Student: The target is the signal recognition particle 19 kDa protein from Haloarcula marismortui: MVENVIWPAALDANRSRSDGRRVSLDLAVENPTVDEIAKAVQQVGYDAVIERDKTYPREYEGRGRVVVKDADDATKSDLLGAVAAYMQALRE

The starting binder is an antibody Fv, numbered sequentially along each chain: VH: QVQLVQSGAEVKKPGASVKVSCKAFGYTFTNAMIHWVRQAPGQGLEWVGWIYPHTGNTRYAQKFQGRVTMTRDTSISTAYMELSRLRSDDTAVYYCARLDLLSGPYLDSWGQGTMVTVSS VL: DIQMTQSPSSVSASVGDRVTIACQASQYISYNLNWYQQRPGKAPQLLIYKASRLASGVPSRFSGSGSGTDFTLTINSLQPEDFATYYCQQSYDPLSTFGGGTKLEIK

A model of the two together, with the target as the first chain:
């Protein structure tokens, strides 16, 4: 079973696309956390599992990742866009 | 147990403003969103907006932009919805409802509703 | 805004009947579809969340299905207390919306 995984780098305004950002800068947030991502995933309509001990391959310090359950009905791009919209809405 | 208690019924004239309160009990007020939903007599549910008490951020339905303001006072665990420039078609029951961000995207506890009547 | 369309707008049925209510989103909303029951004179109550999950205390005769844009609420073997109005709702977009409602009346 292929699981959808969201790394903080994918949503991070402080990363270039070559460094792992997968959304446009106008959707990104600075220094996203796995706790914020998990809340947004829940709001989008999926279950979220935080894996705090994981490290994104292009980063040397681990920030964890979020596993999105049963999201095989969504493209990664659509999932990330919806999550980003909620993260921005819940921030200042 | 989670409970939302709203202020009492209001009668207003067209052009006035109304401010409805929603006091929260039985949970940490800043951990959940408060949504406002209204229902005109004999009509369906209409989403007005939400406030996130932790930050004070809001989102409003486009229909209410410019006329609604949602605020909160975290010291007394109370959310407010103020609707200005009232019209007769604003006559409705106004509900507050809780959304626990950790549980999911649903309104799991509702206030008793506040009837707002706008008549000349 | 994401438009939510419920059908039918009303249905007449008898105790013991099976009823199916549809809700369609104007765009993709994943599993972010909730159903609420509103009995006359009462505040709405959560019935089903994330398309198919029963809220605490909801009888197993209620079920929900669907994802994406097309969703269904099914009530098997209607009871007298089930005569109420049912609303679907999405919060996939931070701008939430409700369907127009389906009134379930006794025949």
């Amino acid at each position: 079973m292929v699981e959808n995984v969201i790394w903080p780098a994918a949503l991070d305004a402080n990363r270039s696309r070559s460094d792992g950002r997968r959304v446009s800068l106008d959707l990104a947030v600075e220094n996203p956390t796995v706790d914020e991502i998990a809340k947004a995933v829940q709001q989008v309509g999926y279950d979220a599992v935080i894996e705090r001990d994981k490290t994104y391959p292009r980063e040397y310090e681990g920030r964890g990742r979020v596993v999105v359950k049963d999201a095989d009905d969504a493209t990664k791009s659509d999932l990330l866009g919806a999550v980003a919209a909620y993260m921005q809405a819940l921030r200042e | 147990q989670v409970q939302l208690v709203q202020s009492g019924a209001e009668v207003k004239k067209p052009g006035a403003s109304v401010k409805v309160s929603c006091k929260a009990f039985g949970y940490t007020f800043t951990n959940a969103m408060i949504h406002w939903v209204r229902q005109a007599p004999g009509q369906g549910l209409e989403w007005v907006g939400w406030i996130y008490p932790h930050t004070g951020n809001t989102r409003y339905a486009q229909k209410f932009q410019g006329r609604v303001t949602m605020t909160r006072d975290t010291s007394i665990s109370t959310a407010y919805m103020e609707l200005s420039r009232l019209r007769s078609d604003d006559t409705a029951v106004y509900y507050c409802a809780r959304l626990d961000l950790l549980s999911g995207p649903y309104l799991d506890s509702w206030g008793q509703g506040t009837m707002v009547t706008v008549s000349s | 805004d994401i438009q939510m369309t419920q059908s039918p707008s009303s249905v007449s049925a008898s105790v013991g009947d099976r009823v199916t209510i549809a809700c369609q989103a104007s765009q993709y909303i994943s599993y972010n579809l909730n159903w609420y029951q509103q009995r006359p004179g009462k505040a709405p109550q959560l019935l089903i969340y994330k398309a198919s999950r029963l809220a605490s205390g909801v009888p197993s005769r209620f079920s929900g299905s669907g994802s994406g844009t097309d969703f269904t609420l099914t009530i098997n073997s209607l009871q007298p207390e089930d005569f109420a109005t049912y609303y679907c709702q999405q919060s996939y977009d931070p701008l939430s919306t409700f369907g127009g409602g389906t009134k379930l009346e006794i025949k």

How does it sit on the target?

Tutor: All structures and binding changes here are computed predictions, with nothing measured in a laboratory. VH Trp50, Tyr52, Asn57 and Arg59 gather around target Ala89, Leu90 and Glu92, while the third VH loop lies against the helix bearing target Lys39 and Gln43. VL covers target Val44 through Asp47, and its third loop reaches target Ala82, Tyr86 and Ala89 on another helix.

Student: VH Leu102 rests against target Lys39. What does Leu102Lys do?

Tutor: It is predicted to weaken binding greatly, leaving no reliable pose. A positive charge placed beside a target lysine probably brings repulsion where there was nonpolar contact.

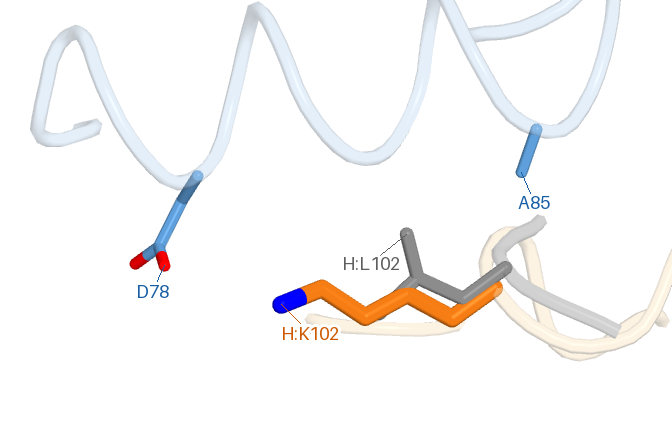
VH Leu102Lys with the old binder overlaid on the new pose, showing the old side chain in gray, the new in orange, and target Asp78 and Ala85 in blue. In every panel, a dashed line is a polar contact in that particular model; the text goes by what most predictions agree on, which may be fewer bonds.

Student: VL Ser91 hydrogen-bonds through its backbone to target Tyr86. What about Ser91Ala?

Tutor: Predicted binding is essentially unchanged, so serine stays. Alanine makes the same bond, which needs no side-chain hydroxyl.

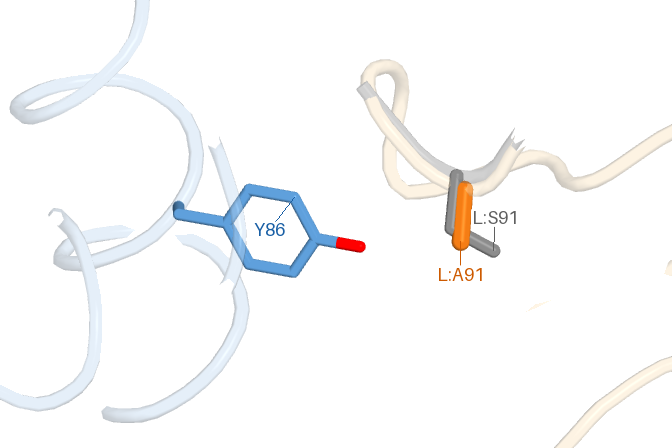
VL Ser91Ala with target Tyr86.

Student: VH Met33 grazes target Leu90, VH Asn57 bonds to the target's Ala89 backbone and touches Glu92, and VL Asn32 bonds to the target's Gln43 backbone and touches Val44. How does VH Met33Leu/Asn57Val with VL Asn32Phe fare?

Tutor: Binding is predicted to weaken sharply, and no convincing pose emerges. Losing two hydrogen-bonding side chains may be responsible, but the three mutations cannot be judged separately here.

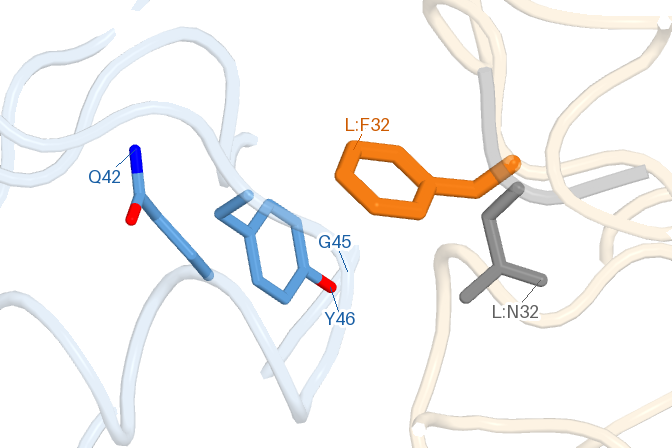
VL Asn32Phe with target Gln42, Gly45 and Tyr46, the old binder overlaid on the new pose.

Student: And VH Asn57Ile alone, replacing that partner of target Ala89 and Glu92?

Tutor: Against the starting design, this is predicted to weaken binding severely. The pose becomes uncertain. Isoleucine's side chain cannot bond to the target backbone, and the starting arrangement may depend on that link.

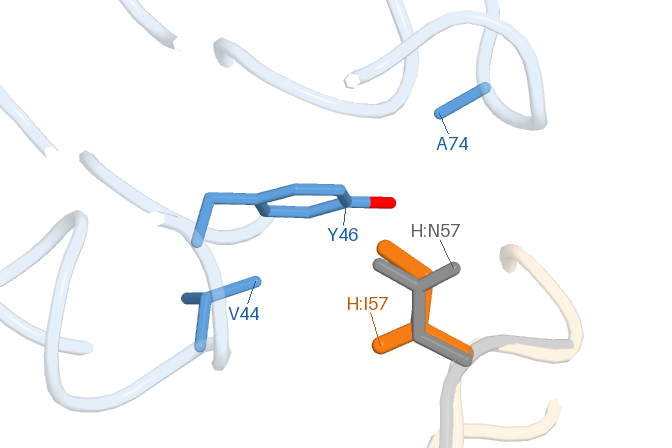
VH Asn57Ile with target Val44, Tyr46 and Ala74, the old binder overlaid on the new pose.

Student: VH Trp50 lies against target Ala89. What happens with Trp50Ile?

Tutor: Predicted binding weakens greatly, with no dependable placement of the binder. Isoleucine probably cannot fill the space of the broad indole ring. The starting sequence remains the best design so far.

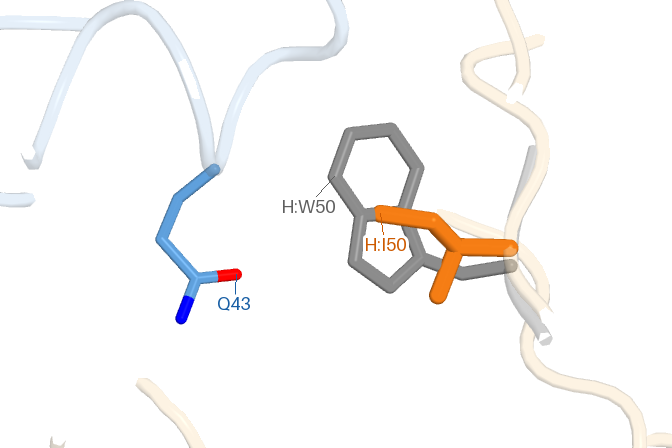
VH Trp50Ile with target Gln43, the old binder overlaid on the new pose.

Student: VH Pro105 touches target Gln43, VL Tyr31 touches target Tyr46, and VL Asn32 meets target Gln43 and Val44. What about VH Pro105Ala with VL Tyr31Ser/Asn32Phe?

Tutor: Together they are predicted to strengthen binding, and all three are carried forward. The pose shifts. VL Phe32 lies against target Tyr46, Asp78 and Ala82, VL Ser31 bonds to the backbone of target Asp73, and VH Ala105 has no lasting contact. VH Met33 now meets target Gln43, while VH Asn57 loses its bond to target Ala89. The phenyl ring may suit the nonpolar surface near target Tyr46 and Ala82, though the credit belongs to the set.

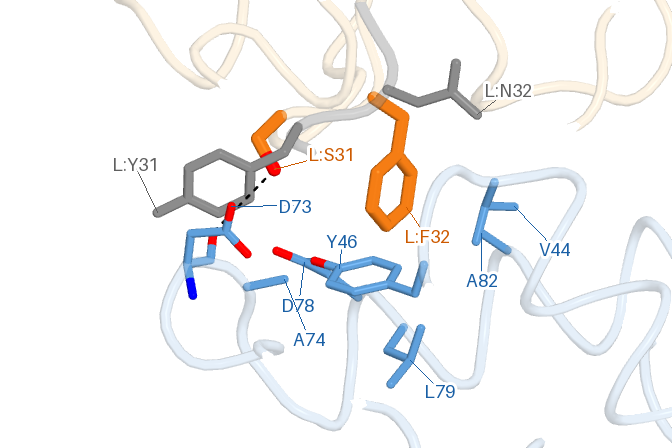
VL Tyr31Ser/Asn32Phe with target Val44, Tyr46, Asp73, Asp78 and Ala82, the old binder overlaid on the new pose.

Student: Now VL Lys50 contacts target Gly45 and Tyr46 and forms a salt bridge with Asp73. VL Ser91 bonds to target Tyr86, and VL Tyr92 touches target Ala82. What does VL Lys50Met/Ser91Val/Tyr92Leu do?

Tutor: It is predicted to weaken binding and is dropped. VL Val91 and Leu92 preserve the old contacts. VL Met50 touches target Val44, Tyr46 and Asp73, but lacks lysine's salt bridge and its hydrogen bond to that tyrosine. Those losses could matter, as could branching at VL position 91.

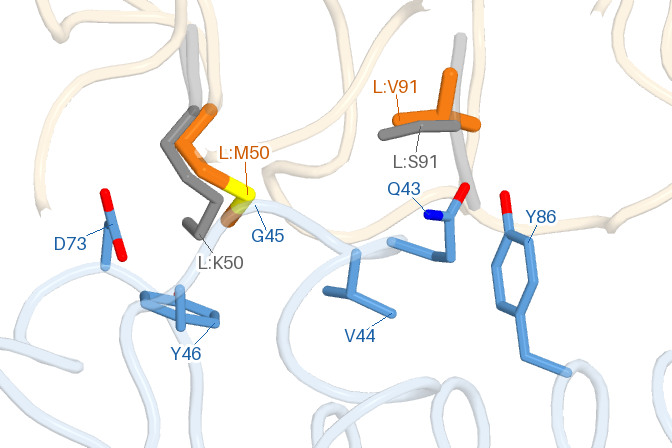
VL Lys50Met/Ser91Val with target Val44, Gly45, Tyr46, Asp73 and Tyr86.

Student: With VH Met33 resting on target Gln43, how does Met33Leu fare alone?

Tutor: A large weakening of binding is predicted, without a trustworthy pose. Leucine is shorter and branched, so it may fit this arrangement less easily than flexible methionine.

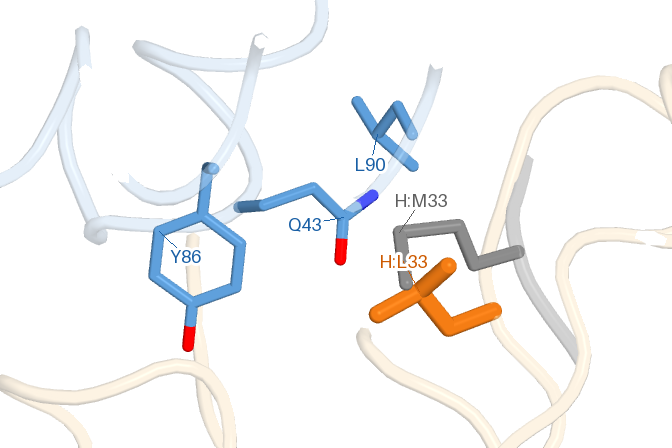
VH Met33Leu with target Gln43, Tyr86 and Leu90.

Student: VH Asn31 bonds through its backbone to target Lys39, VH Met33 touches target Gln43, and VH Tyr52 touches target Lys39 and Leu90. What about VH Asn31Asp/Met33Phe/Tyr52Asp?

Tutor: Predicted binding stays about level, and the mutations are not kept. In a shifted pose, VH Asp52 forms a salt bridge with target Lys39, VH Phe33 meets target Gln43 and Leu90, and VH Asp31 only brushes target Gln42. VH Trp50 and Asn57 lose contact with target Leu90, so gains and losses may cancel.

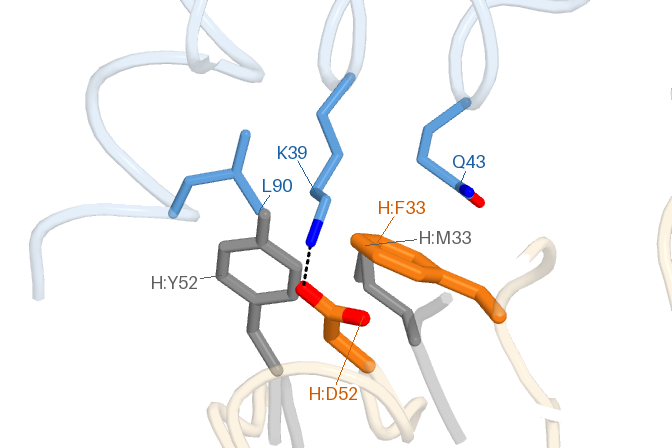
VH Met33Phe/Tyr52Asp with target Lys39, Gln43 and Leu90.

Student: What does VL Ser91Ile do, at the residue whose backbone bonds to target Tyr86?

Tutor: It is predicted to weaken binding drastically, and the pose is unresolved. Alanine is tolerated in the starting design and valine appears in a weaker combination, which suggests little room for a branched side chain.

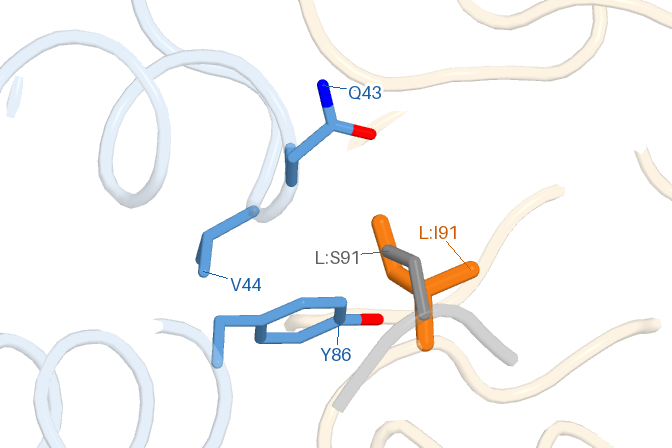
VL Ser91Ile with target Gln43, Val44 and Tyr86.

Student: VH Asp100 forms a salt bridge with target Lys39. What follows from Asp100Lys?

Tutor: Binding is predicted to weaken, so aspartate stays. The pose moves and the new lysine finds no stable partner. Reversing the charge probably removes a useful attraction to target Lys39.

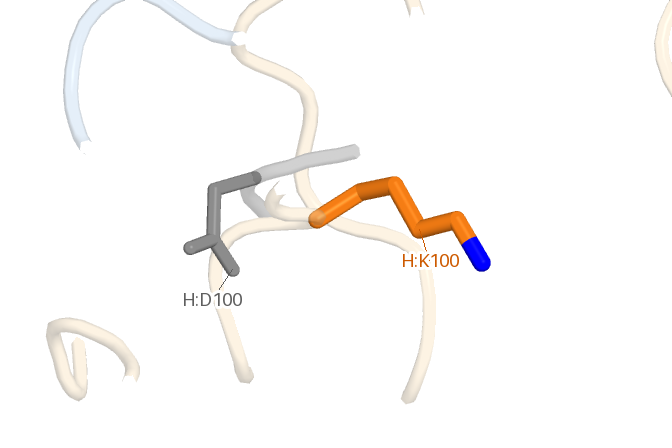
VH Asp100Lys, the old binder overlaid on the new pose, with no target residue near enough to draw.

Student: VH His54 has no consistent contact with the target. What about His54Glu?

Tutor: This mutation is predicted to strengthen binding and joins the best design so far. VH Glu54 forms a salt bridge with target Lys39, a likely source of the gain. Nearby, the backbones of VH Asn31 and Met33 now bond to target Gln43, and VH Met33 reaches target Tyr86, although VH Trp50 lets go of target Leu90.

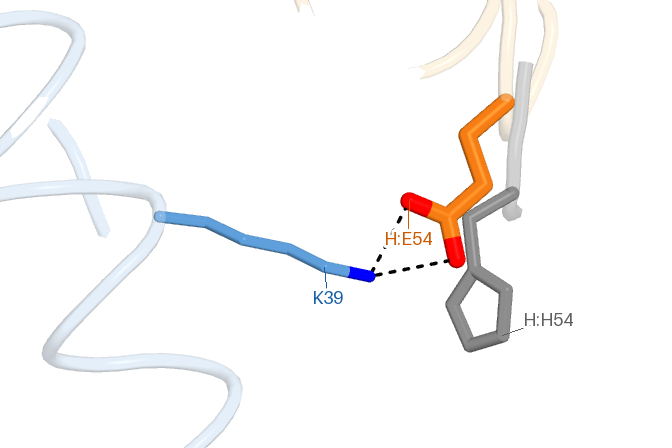
VH His54Glu with target Lys39.

Student: VL Tyr92 sits against target Ala82. How does Tyr92Asn compare?

Tutor: There is little change in predicted binding, and tyrosine is retained. Asparagine only skims target Ala82 and Tyr86. Either the ring contributes little, or new contacts elsewhere, such as VH Arg59 bonding to the backbone of target Gln88, compensate.

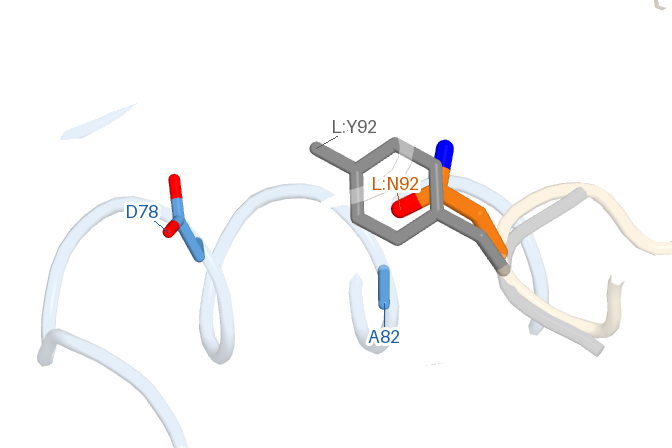
VL Tyr92Asn with target Asp78 and Ala82.

Student: VH Met33 now touches target Gln43, Tyr86 and Leu90, besides its backbone bond to Gln43. What does Met33Leu do in this design?

Tutor: Predicted binding holds about steady, and methionine stays. Leucine keeps only the packing against target Gln43, and VH Glu54 loses its salt bridge, but VH Asn31 bonds to target Lys39 and VH Trp50 regains target Leu90. The same mutation is very costly before His54Glu, so its effect seems to depend on its surroundings.

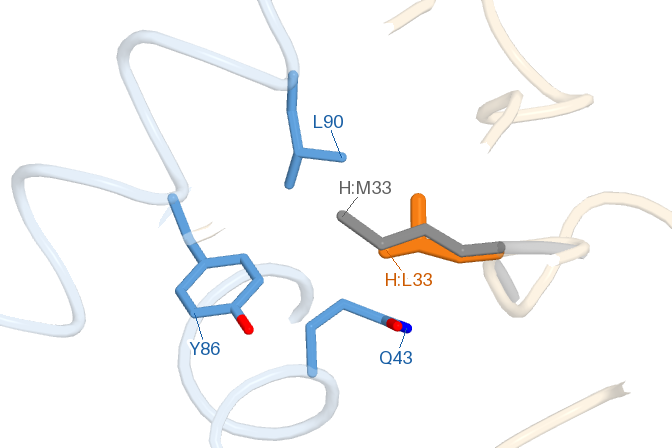
VH Met33Leu with target Gln43, Tyr86 and Leu90.

Student: VL Pro94 nestles against target Ala85, Tyr86 and Ala89. What about Pro94Ile?

Tutor: It is predicted to weaken binding greatly. Isoleucine touches the same residues, so the local contacts do not explain the result. Proline may hold the loop in shape, and the VH Asn31 and Met33 backbone bonds to target Gln43 also disappear.

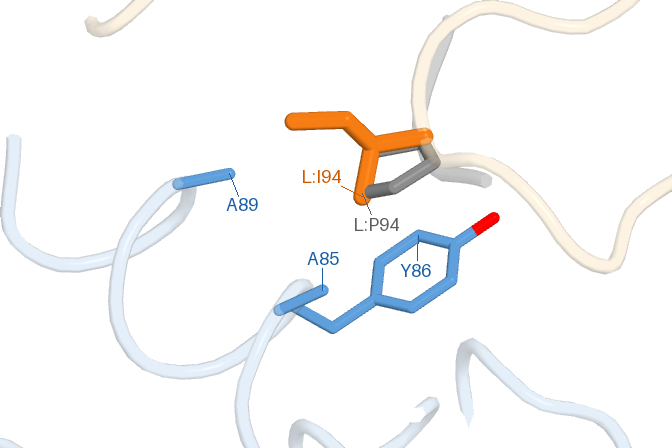
VL Pro94Ile with target Ala85, Tyr86 and Ala89.

Student: VH Ala32 grazes target Gln43, VH Thr55 grazes target Leu90, and VH Met33 spans both of those and target Tyr86. How does VH Ala32Ser/Met33Phe/Thr55Ser fare?

Tutor: The combination is predicted to weaken binding and is set aside. Neither serine gains a firm contact. VH Phe33 touches target Gln43 and Leu90, but lacks the backbone bond and the contact with target Tyr86. That may contribute, though this design does not isolate it.

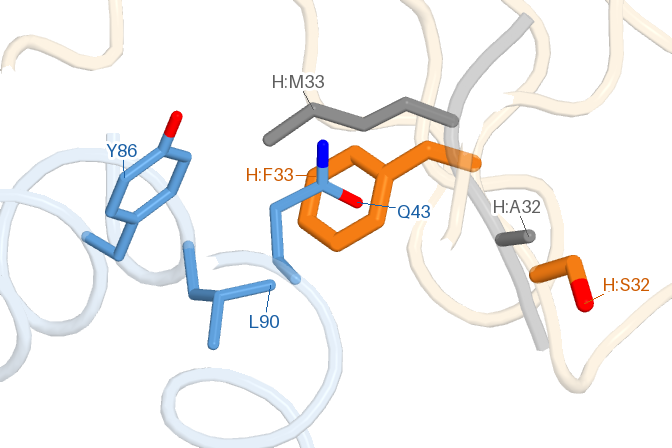
VH Ala32Ser/Met33Phe with target Gln43, Tyr86 and Leu90.

Student: VH Asn57 now rests against target Glu92. What does Asn57Val do?

Tutor: Binding is predicted to strengthen, and valine is kept. It touches both target Leu90 and Glu92, and VH Trp50 regains target Leu90. In the starting design, isoleucine here fares badly, as does valine in a combination, but there asparagine bonds to the target backbone. With that bond already gone, a small nonpolar side chain can probably add packing at little cost.

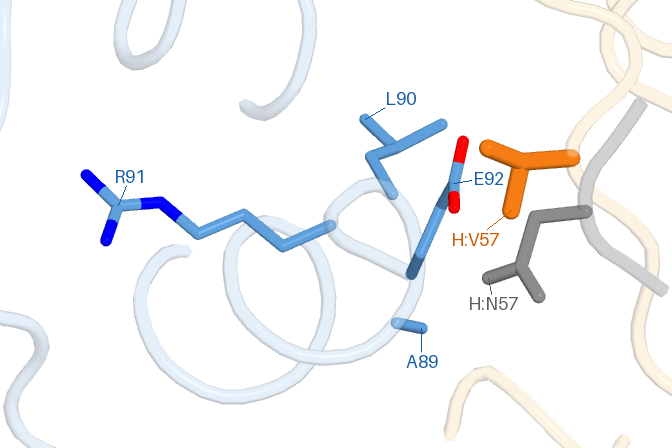
VH Asn57Val with target Ala89, Leu90, Arg91 and Glu92.

Student: Which design is best overall?

Tutor: The one carrying VH His54Glu/Asn57Val/Pro105Ala and VL Tyr31Ser/Asn32Phe. It is predicted to bind far more strongly than the start, with a confidently modelled interface. Its sequence is: VH: QVQLVQSGAEVKKPGASVKVSCKAFGYTFTNAMIHWVRQAPGQGLEWVGWIYPETGVTRYAQKFQGRVTMTRDTSISTAYMELSRLRSDDTAVYYCARLDLLSGAYLDSWGQGTMVTVSS VL: DIQMTQSPSSVSASVGDRVTIACQASQYISSFLNWYQQRPGKAPQLLIYKASRLASGVPSRFSGSGSGTDFTLTINSLQPEDFATYYCQQSYDPLSTFGGGTKLEIK

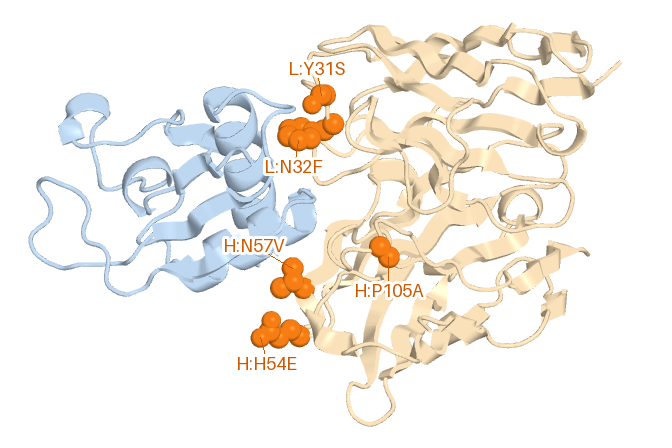
The whole final complex, with the target pale blue, the binder pale orange, and side chains that differ from the start as orange spheres.

Student: What does this target want from a binder?

Tutor: The predictions favor nonpolar cover for the target helix running through Ala82 to Leu90: a broad ring at VH Trp50, flexible VH Met33, compact VH Val57 and rigid VL Pro94. They also favor aromatic VL Phe32 against target Val44, Tyr46, Ala74 and Ala82, with small, polar VL Ser31 beside it, though that pair is supported only together with VH Ala105.

Around this core they favor complementary charges, with acidic VH residues such as Glu54 toward target Lys39, and basic VL Lys50 and Arg53 near target Asp73. They disfavor lysine at VH 100 or 102, and isoleucine at VH 50, VL 91 or VL 94. At VH 33 and 57 the preference appears to depend on the rest of the design, so check what a residue touches in the current predicted pose before replacing it.